Designing a minibinder against kynurenine formamidase

The binder covers a surface made mostly of loops on kynurenine formamidase from Paracidovorax citrulli. One stretch offers proline rings and exposed backbone, while neighbouring loops contribute a tryptophan and a lysine.

Target sequence: MTTPRMLWDISAPVHAGSPVFPGDTPYSQQWCATIGPQCPVNVSALAMSPHVGTHADAPLHYDPQGATIGDVPLDAFIGPCRVIHAIGRGPLVAWEHIAHALGADRPALPQRVLVRTYERMPLDRWDAALAAYAPDTIERLADLGVVLVGIDTASIDPADSKSLDSHQVIRRRGLRVLENLVLDEVPEGDYELIALPLKLTTADASPVRAVLRTPA

Starting binder, 81 residues: GMSPEYARNVYENLRLVLDALSQGDFRISPTFLDEVAELVRRVGLDPEILRRLREAVRRAAPEAFEFQRPAYARLEAALDQ

Structure prediction before any mutation:
């Protein structure tokens, strides 16, 4: 007797109209070949910032000496994770907003934490009021052994930040980051995350097809 | 070409960053500037946005980061037509 494993696709759609961090490069596509009487295939070329849609940042994004996304070890991007709801909490997700999911009466905290801040993620517009992580929240998660943090907004830092304080905590503590997750239909709880970046050996980030599934 | 959906996205993105453009922000990608130049050439802009864009580029181009300079120059050329 086996229970079917549930699967959640927690990835934003990406297309020519998908919102981007203002000033960054939107997704575009050029058809190189299309199926017709003399052509048996559709082939296209794509151009986009690797930060459009659901993506993983590389150390290179915030550290001139940092590894590229293709050189980062994969272990942080697959394995046990907890989804924590902090819906409507902002502009910074503080420790107090997630503490309810960390108590001694809970299973041991997995090494990956994803925070949901939207009741419904705005997939068709840029949200300048995006919720970010408080830097201290990331520090304290790292103290508990967390190696990856994720959020359903475009950035772990405020949209207008120039110092990128939360990215600097990520840099110092050696964590990994997922941004633009879609967590609208995901209950709080523990899952297996699969969010492997592409092996782009010179890039500062990668799009990912992020999924959660019920634990084994 | 520039699909209507993509053109709209570039236009809305431009509206969001006009102030940052005027200040020479490092977050303004050269590719984005080239897409704005394409928008100006192929679609045109509302006169008020066009005026603000011209002013923003005039202020930003002399202060642009080296990696941005060629794109600002191409955008200036598009705006001068």
């Amino acid at each position: 007797m086996t229970t079917p494993r549930m699967l959640w696709d927690i990835s934003a759609p990406v297309h020519a109209g998908s919102p981007v961090f203002p000033g960054d490069t939107p997704y575009s596509q050029q058809w190189c070949a299309t199926i017709g009487p003399q052509c048996p295939v559709n082939v296209s070329a794509l151009a986009m910032s690797p930060h459009v849609g659901t993506h993983a940042d590389a150390p290179l994004h915030y550290d001139p000496q940092g590894a590229t996304i293709g050189d980062v070890p994969l272990d942080a991007f697959i394995g046990p994770c907890r989804v924590i709801h902090a819906i409507g909490r902002g502009p910074l997700v503080a420790w107090e907003h997630i503490a309810h999911a960390l108590g001694a009466d809970r299973p041991a905290l997995p090494q990956r934490v994803l925070v949901r801040t939207y009741e419904r993620m705005p997939l068709d517009r840029w949200d300048a009021a995006l919720a970010a992580y408080a830097p201290d929240t990331i520090e304290r998660l790292a103290d508990l052994g967390v190696v990856l943090v994720g959020i359903d907004t475009a950035s772990i830092d405020p949209a207008d930040s120039k110092s990128l304080d939360s990215h600097q905590v990520i840099r110092r503590r050696g964590l990994r980051v997922l941004e633009n997750l879609v967590l609208d239909e995901v209950p709080e709880g523990d899952y297996e995350l699969i969010a492997l970046p592409l092996k782009l050996t010179t890039a500062d980030a990668s799009p990912v097809r992020a999924v959660l599934r019920t634990p084994a | 070409g520039m699909s209507p959906e993509y053109a709209r996205n570039v236009y809305e993105n431009l509206r969001l960053v006009l102030d940052a453009l005027s200040q020479g922000d490092f977050r303004i990608s050269p590719t984005f500037l080239d897409e704005v130049a394409e928008l100006v050439r192929r679609v045109g802009l509302d006169p008020e946005i066009l005026r603000r864009l011209r002013e923003a580029v005039r202020r930003a181009a002399p202060e642009a980061f080296e990696f941005q300079r060629p794109a600002y120059a191409r955008l200036e050329a598009a705006l001068d037509q």

All structures and binding effects here are computed rather than measured, and may be mistaken. Each trial changes the best binder so far, called the reference. Residues belong to the binder unless marked as the target's.

1. Glu5 hydrogen-bonds to target His15 and Gly17, Asn13 and Val17 touch target Pro22, and Arg27 lies against target Phe21. Are Glu5 to Lys, Asn13 to Val, Val17 to Ile and Arg27 to Phe tolerated without loss of affinity? No, predicted affinity falls. No reliable pose emerges, and lost hydrogen bonds are one possible cause.

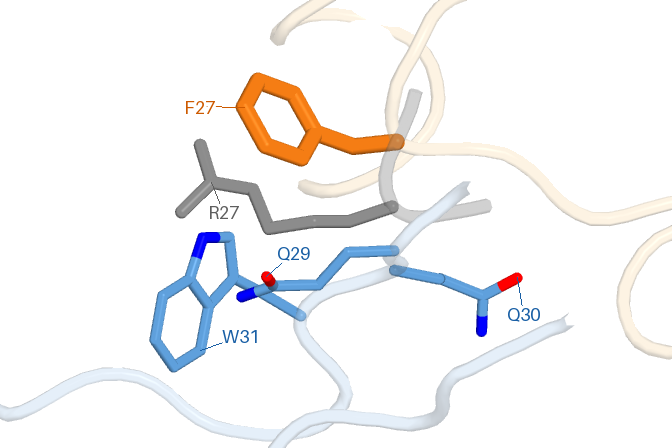
Arg27 to Phe near target Gln29, Gln30 and Trp31, with the old binder overlaid on the new pose (old side chain gray, new orange, target blue). The close-ups each come from a single predicted structure, whose polar contacts are dashed; a bond that most other predictions lack is treated as absent in the text.

2. Glu5 and Tyr6 touch target Ala16, Phe32 meets target Gly23, and Leu18 has no steady contact. Do Glu5 to Ala, Tyr6 to Asp, Leu18 to Ile and Phe32 to Ser raise, lower or preserve binding? They lower predicted binding and leave the pose uncertain, perhaps because the smaller side chains cover less of the target.

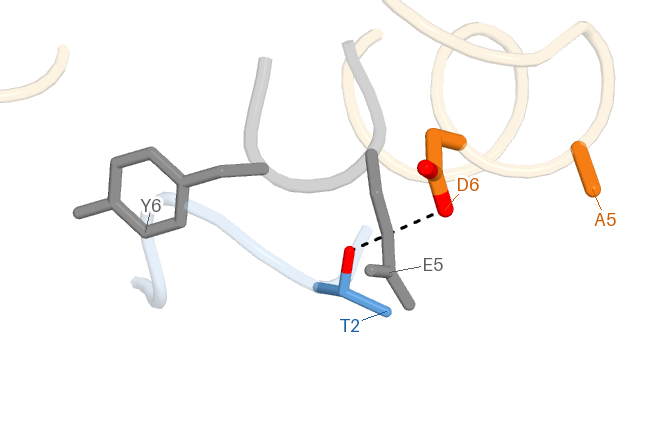
Tyr6 to Asp and Glu5 to Ala, binders overlaid, with target Thr2.

3. Thr31, in helix 2, rests on target Thr25. Is the binder improved by Thr31 to Pro? The prediction says so, and this becomes the reference. Proline keeps that contact, while Arg27 loses a hydrogen bond to target Ala159. The contacts do not explain the gain, though proline may steady the start of the helix.

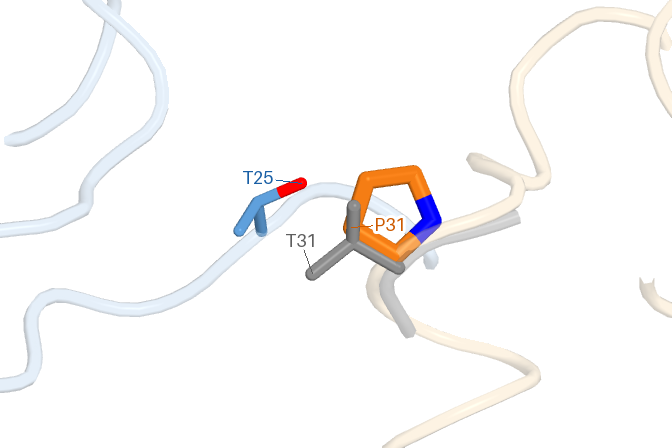
Thr31 to Pro beside target Thr25.

4. Leu16 touches target Pro22 and Trp126, Asp25 forms a salt bridge with target Lys162, and Ser29 hydrogen-bonds to target Gly23 and Thr25. Is the binder worse than the reference after Leu16 to Gly, Asp25 to Gln and Ser29 to Ile? Yes, it is predicted to bind far worse, with no dependable pose. Packing and polar contacts may both suffer.

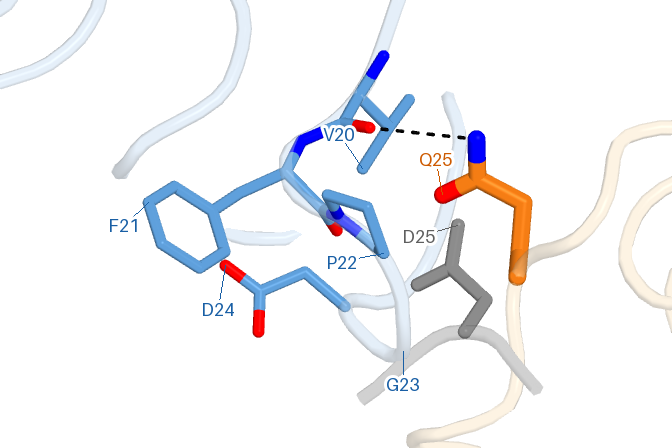
Asp25 to Gln, binders overlaid, with target Val20 through Asp24.

5. Tyr6, in helix 1, lies against target Ala16, Pro26 and Ser28. Is Tyr6 to Phe tolerated without loss of affinity? No, computed affinity drops sharply and the pose is uncertain. Only a hydroxyl is removed, and the earlier contacts do not explain so large an effect.

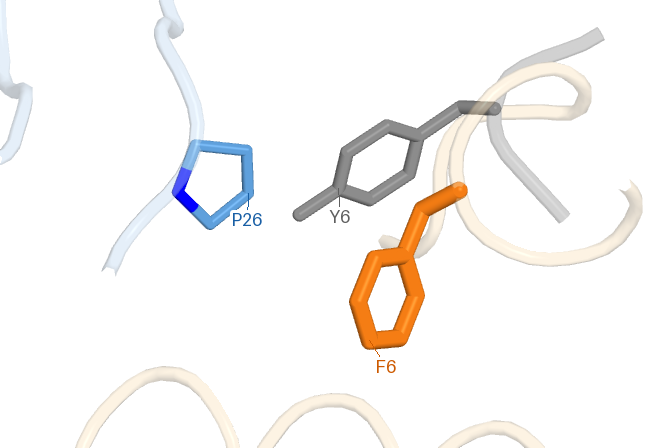
Tyr6 to Phe, binders overlaid, with target Pro26.

6. Asn13, Leu16 and Val17 gather around target Pro22, and Pro31 meets target Thr25. Do Asn13 to Ser, Leu16 to Gln, Val17 to Ala and Pro31 to Thr raise, lower or preserve binding? They greatly lower modelled binding. The binder cannot be placed reliably, possibly because its fit around the target proline loosens.

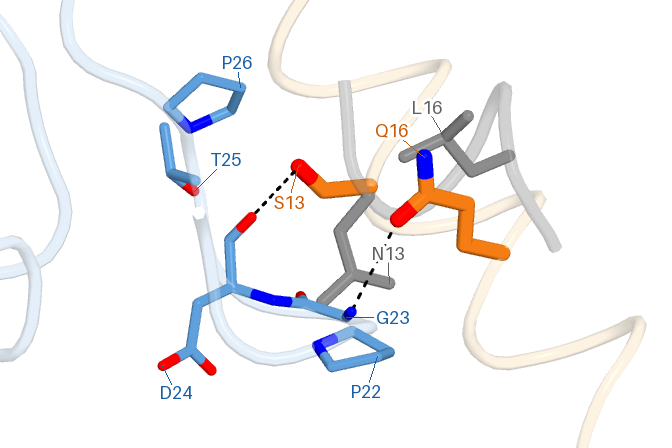
Asn13 to Ser and Leu16 to Gln, binders overlaid, with target Pro22 through Pro26.

7. Asp25 pairs with target Lys162, while Ser29, Pro31 and Phe32 line target Gly23 through Thr25. Is the binder improved by Asp25 to Tyr, Ser29 to Leu, Pro31 to Leu and Phe32 to His? It appears not; predicted binding is much weaker. With no trustworthy pose, the loss cannot be traced to one change.

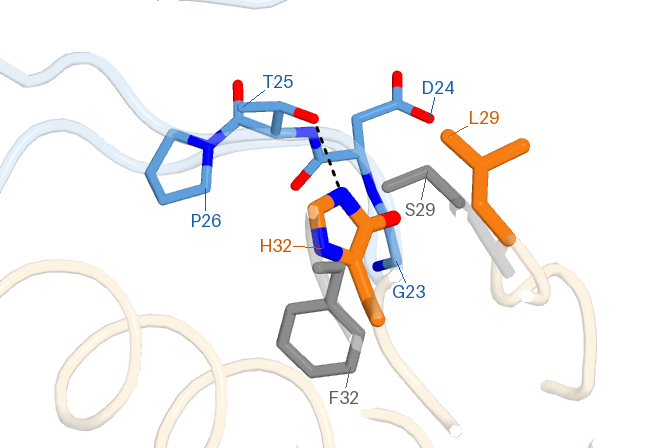
Phe32 to His and Ser29 to Leu with target Gly23 through Pro26.

8. Ser29, in the loop before helix 2, hydrogen-bonds to target Gly23 and Thr25 and touches target Asp24. Is the binder worse after Ser29 to Gln? Yes, far worse in the prediction, and its placement is unclear. Glutamine is also polar, but its long, flexible side chain may fail to replace serine's close bonds.

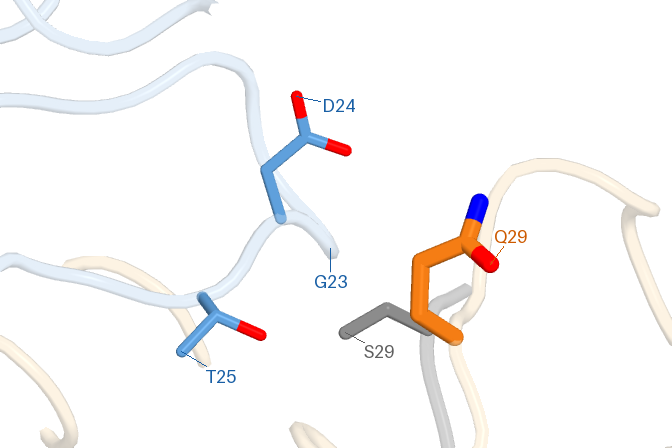
Ser29 to Gln with target Gly23, Asp24 and Thr25.

9. Glu5 bonds to target His15, and Asn13 and Ser29 bond to target Gly23, which Ile28 only grazes. Are Glu5 to Tyr, Asn13 to Val, Ile28 to Arg and Ser29 to Asn tolerated? No, expected affinity falls steeply. No convincing pose remains, perhaps because several hydrogen bonds are disturbed at once.

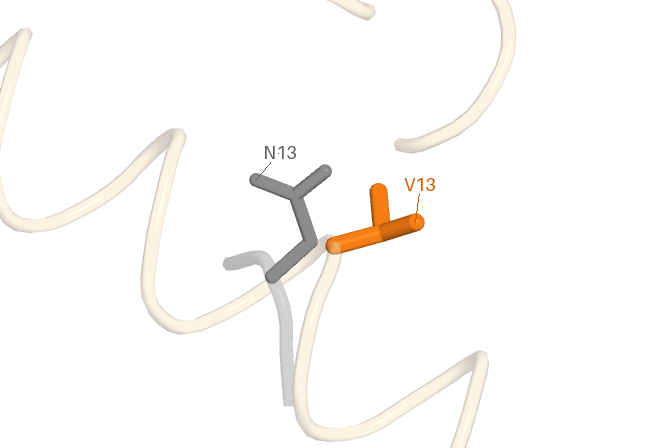
Asn13 to Val, binders overlaid.

10. Asn9, in helix 1, hydrogen-bonds to the backbone of target Ala16 and Ser18. Does Asn9 to Ile raise, lower or preserve binding? It lowers predicted binding severely and leaves the pose unresolved. Isoleucine's side chain cannot form hydrogen bonds, so it probably leaves those backbone groups without a partner.

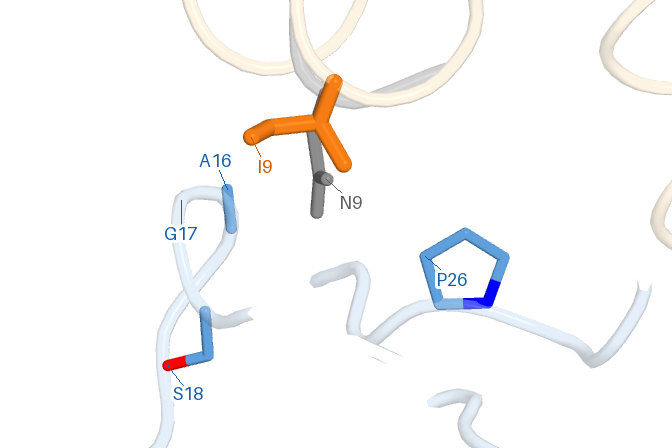
Asn9 to Ile with target Ala16, Gly17, Ser18 and Pro26.

11. Tyr6, Asp25 and Pro31 meet target Pro26, Lys162 and Thr25 respectively, while Phe65 has no steady contact. Is the binder improved by Tyr6 to His, Asp25 to Ser, Pro31 to Thr and Phe65 to Pro? It appears not; computed binding worsens and the pose is doubtful. Undoing the helpful proline at 31 may contribute.

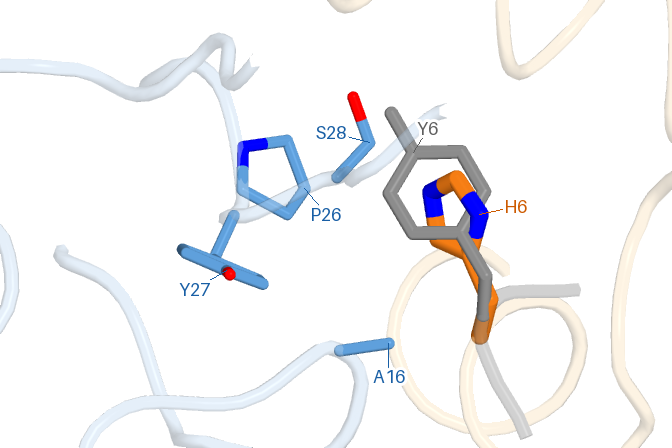
Tyr6 to His with target Ala16, Pro26, Tyr27 and Ser28.

12. Ser29 bonds to target Gly23 and Thr25. Is the binder worse after Ser29 to His? No, it is predicted to bind about the same, and the reference stays. Histidine keeps the backbone-to-backbone bond with target Gly23 and bonds to target Asp24, while Arg27 gains bonds to target Ala159 and Asp160. These may offset the contacts that positions 29 and 31 lose with target Thr25.

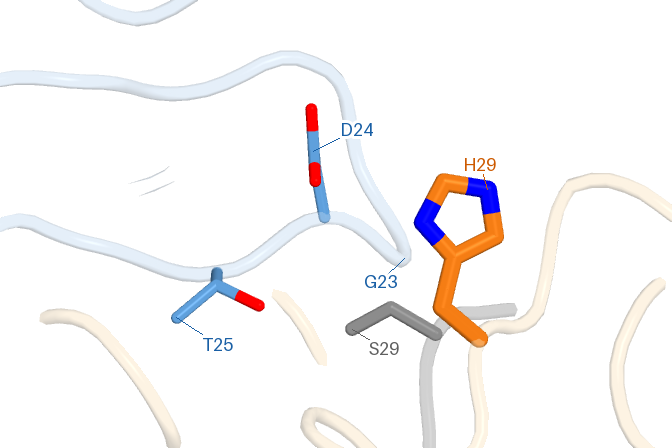
Ser29 to His with target Gly23, Asp24 and Thr25.

13. Tyr6 touches target Ala16, Pro26 and Ser28, Phe26 touches target Lys162, and Glu35 has no steady partner. Are Tyr6 to Leu, Phe26 to Tyr and Glu35 to Met tolerated? Yes, and predicted affinity even improves greatly, making this the reference. Leu6 and Met35 both lie against target Pro26, while Tyr26 makes no lasting contact. Nonpolar packing on that ring from two helices may explain the gain, though no change is tested alone.

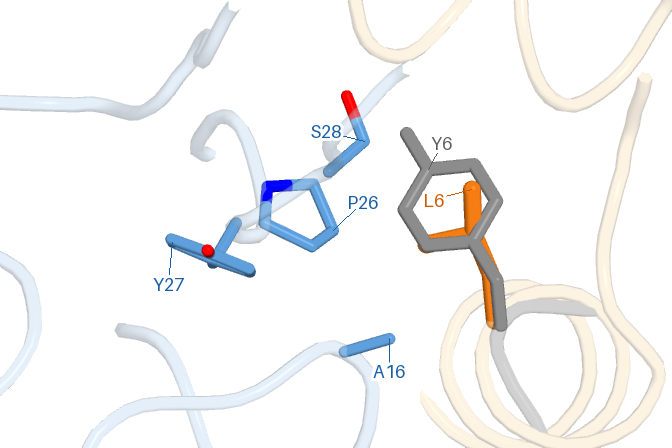
Tyr6 to Leu with target Ala16, Pro26, Tyr27 and Ser28.

14. In this reference, Ser29 still bonds to target Gly23 and Thr25. Does Ser29 to His raise, lower or preserve binding? It lowers modelled binding. Histidine again trades target Thr25 for a bond to target Asp24, but Arg27 gains only packing against target Asp160. Weaker compensation may be why a previously neutral change now carries a cost.

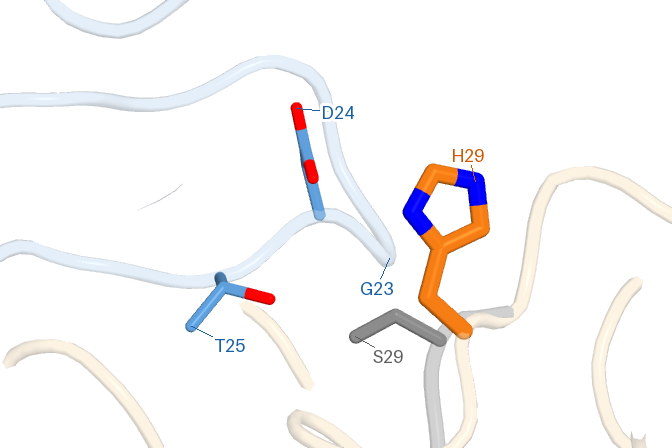
Ser29 to His beside target Gly23, Asp24 and Thr25.

15. Leu16 touches target Pro22 and Trp126, Asp25 pairs with target Lys162, and Gln23 has no steady contact. Is the binder improved by Leu16 to Asn, Gln23 to Phe and Asp25 to Ser? It appears not; predicted binding is about the same, and the reference stays. Asn16 keeps both contacts, and Asn13 gains a bond to the backbone of target Asp24. The salt bridge disappears, suggesting it is dispensable here.

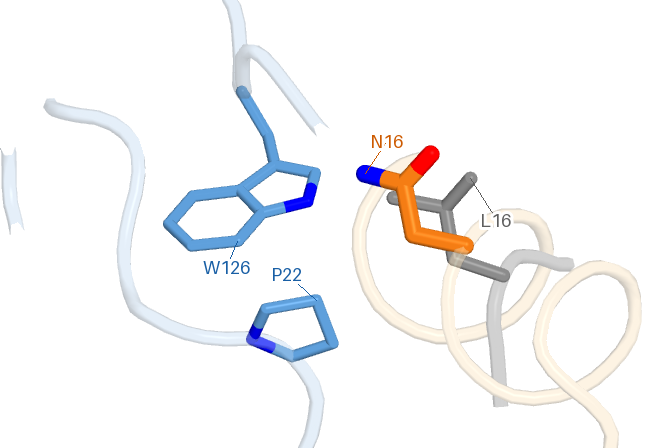
Leu16 to Asn with target Pro22 and Trp126.

16. Leu6 and Met35 flank target Pro26, and Leu16 meets target Pro22 and Trp126. Is the binder worse after Leu6 to Tyr, Leu16 to Asp and Met35 to Arg? Yes, it is expected to bind far worse, and no credible pose is found. Charged side chains probably suit these nonpolar rings poorly.

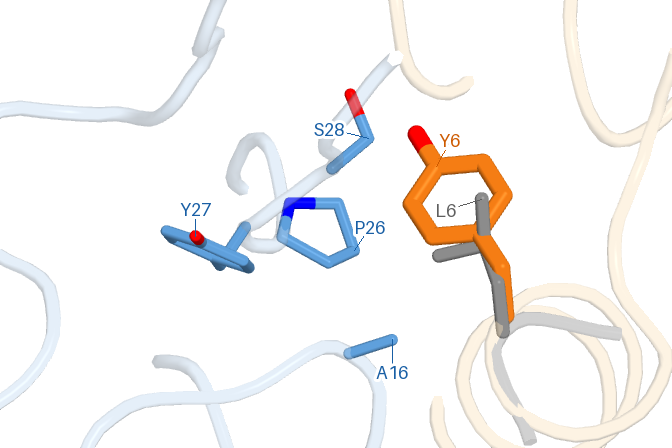
Leu6 to Tyr with target Ala16, Pro26, Tyr27 and Ser28.

17. Leu21, Gln23, Val43 and Glu63 sit in loops without steady target contacts. Are Leu21 to Gly, Gln23 to Phe, Val43 to Gly and Glu63 to Arg tolerated? Yes, and computed affinity even improves, so all four enter the reference. None of the new residues steadily touches the target, so contacts do not explain the gain.

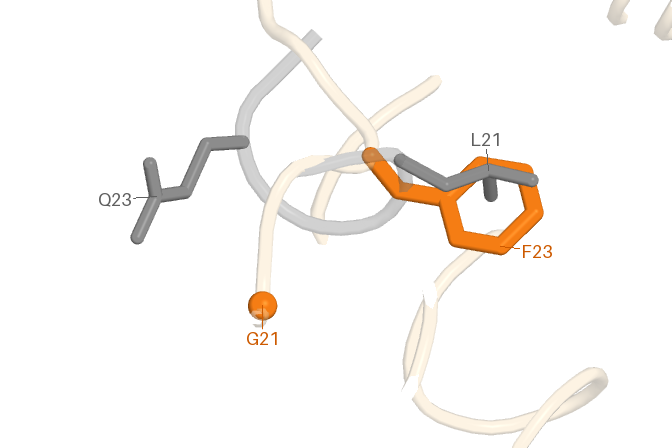
Leu21 to Gly and Gln23 to Phe, binders overlaid.

18. Leu16 touches target Pro22 and Trp126, Ser29 and Phe32 meet target Gly23, and Met35 rests on target Pro26. Do Leu16 to Tyr, Ser29 to Tyr, Phe32 to Ala and Met35 to Trp raise, lower or preserve binding? They lower predicted binding greatly. Tyr16 also reaches target Ala128, and Arg27 gains a salt bridge to target Asp24. However, position 29 loses its side-chain hydrogen bonds and Glu5 loses its bonds to target His15 and Gly17, which may outweigh the additions.

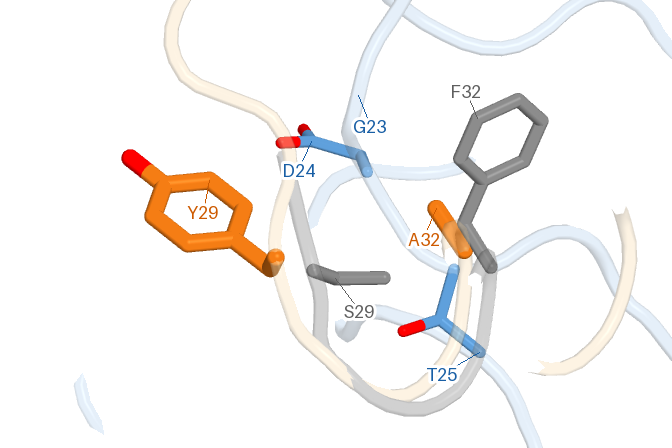
Ser29 to Tyr and Phe32 to Ala with target Gly23, Asp24 and Thr25.

The best design carries the changes from trials 3, 13 and 17. It is predicted to bind far better than the start, with a confidently modelled interface.

Final sequence: GMSPELARNVYENLRLVLDAGSFGDYRISPPFLDMVAELVRRGGLDPEILRRLREAVRRAAPRAFEFQRPAYARLEAALDQ

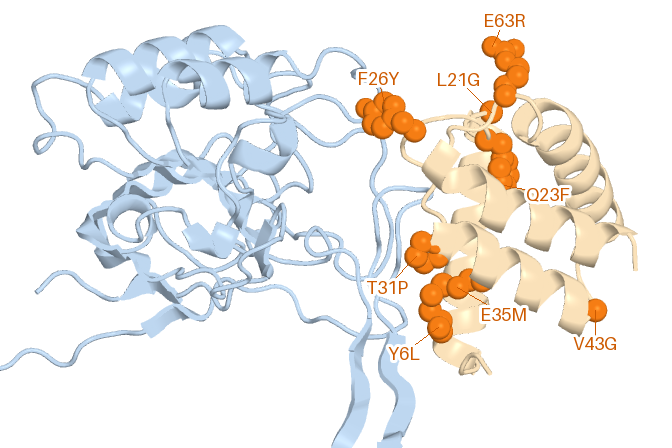
The final complex, with the target pale blue, the binder pale orange and side chains that differ from the start as orange spheres.

The predictions favor a binder that hydrogen-bonds along the target's exposed loop: Glu5 to target His15 and Gly17, Asn9 to target Ala16 and Ser18, Asn13 to target Gly23, and Ser29 to target Gly23 and Thr25. Single changes most directly support a short amide at 9, a small hydroxyl at 29 and proline at 31.

Around these bonds, they favor nonpolar packing: Leu6 and Met35 on target Pro26, Leu16 and Val17 on target Pro22, and Phe32 on target Gly23. Arg27 covers target Phe21. Position 16 can accept neutral asparagine in at least one combination, and the Asp25 salt bridge seems optional.

They disfavor isoleucine at 9, phenylalanine replacing tyrosine at 6, and most larger residues at 29. Combined changes also argue, less directly, against charges at 16 and 35.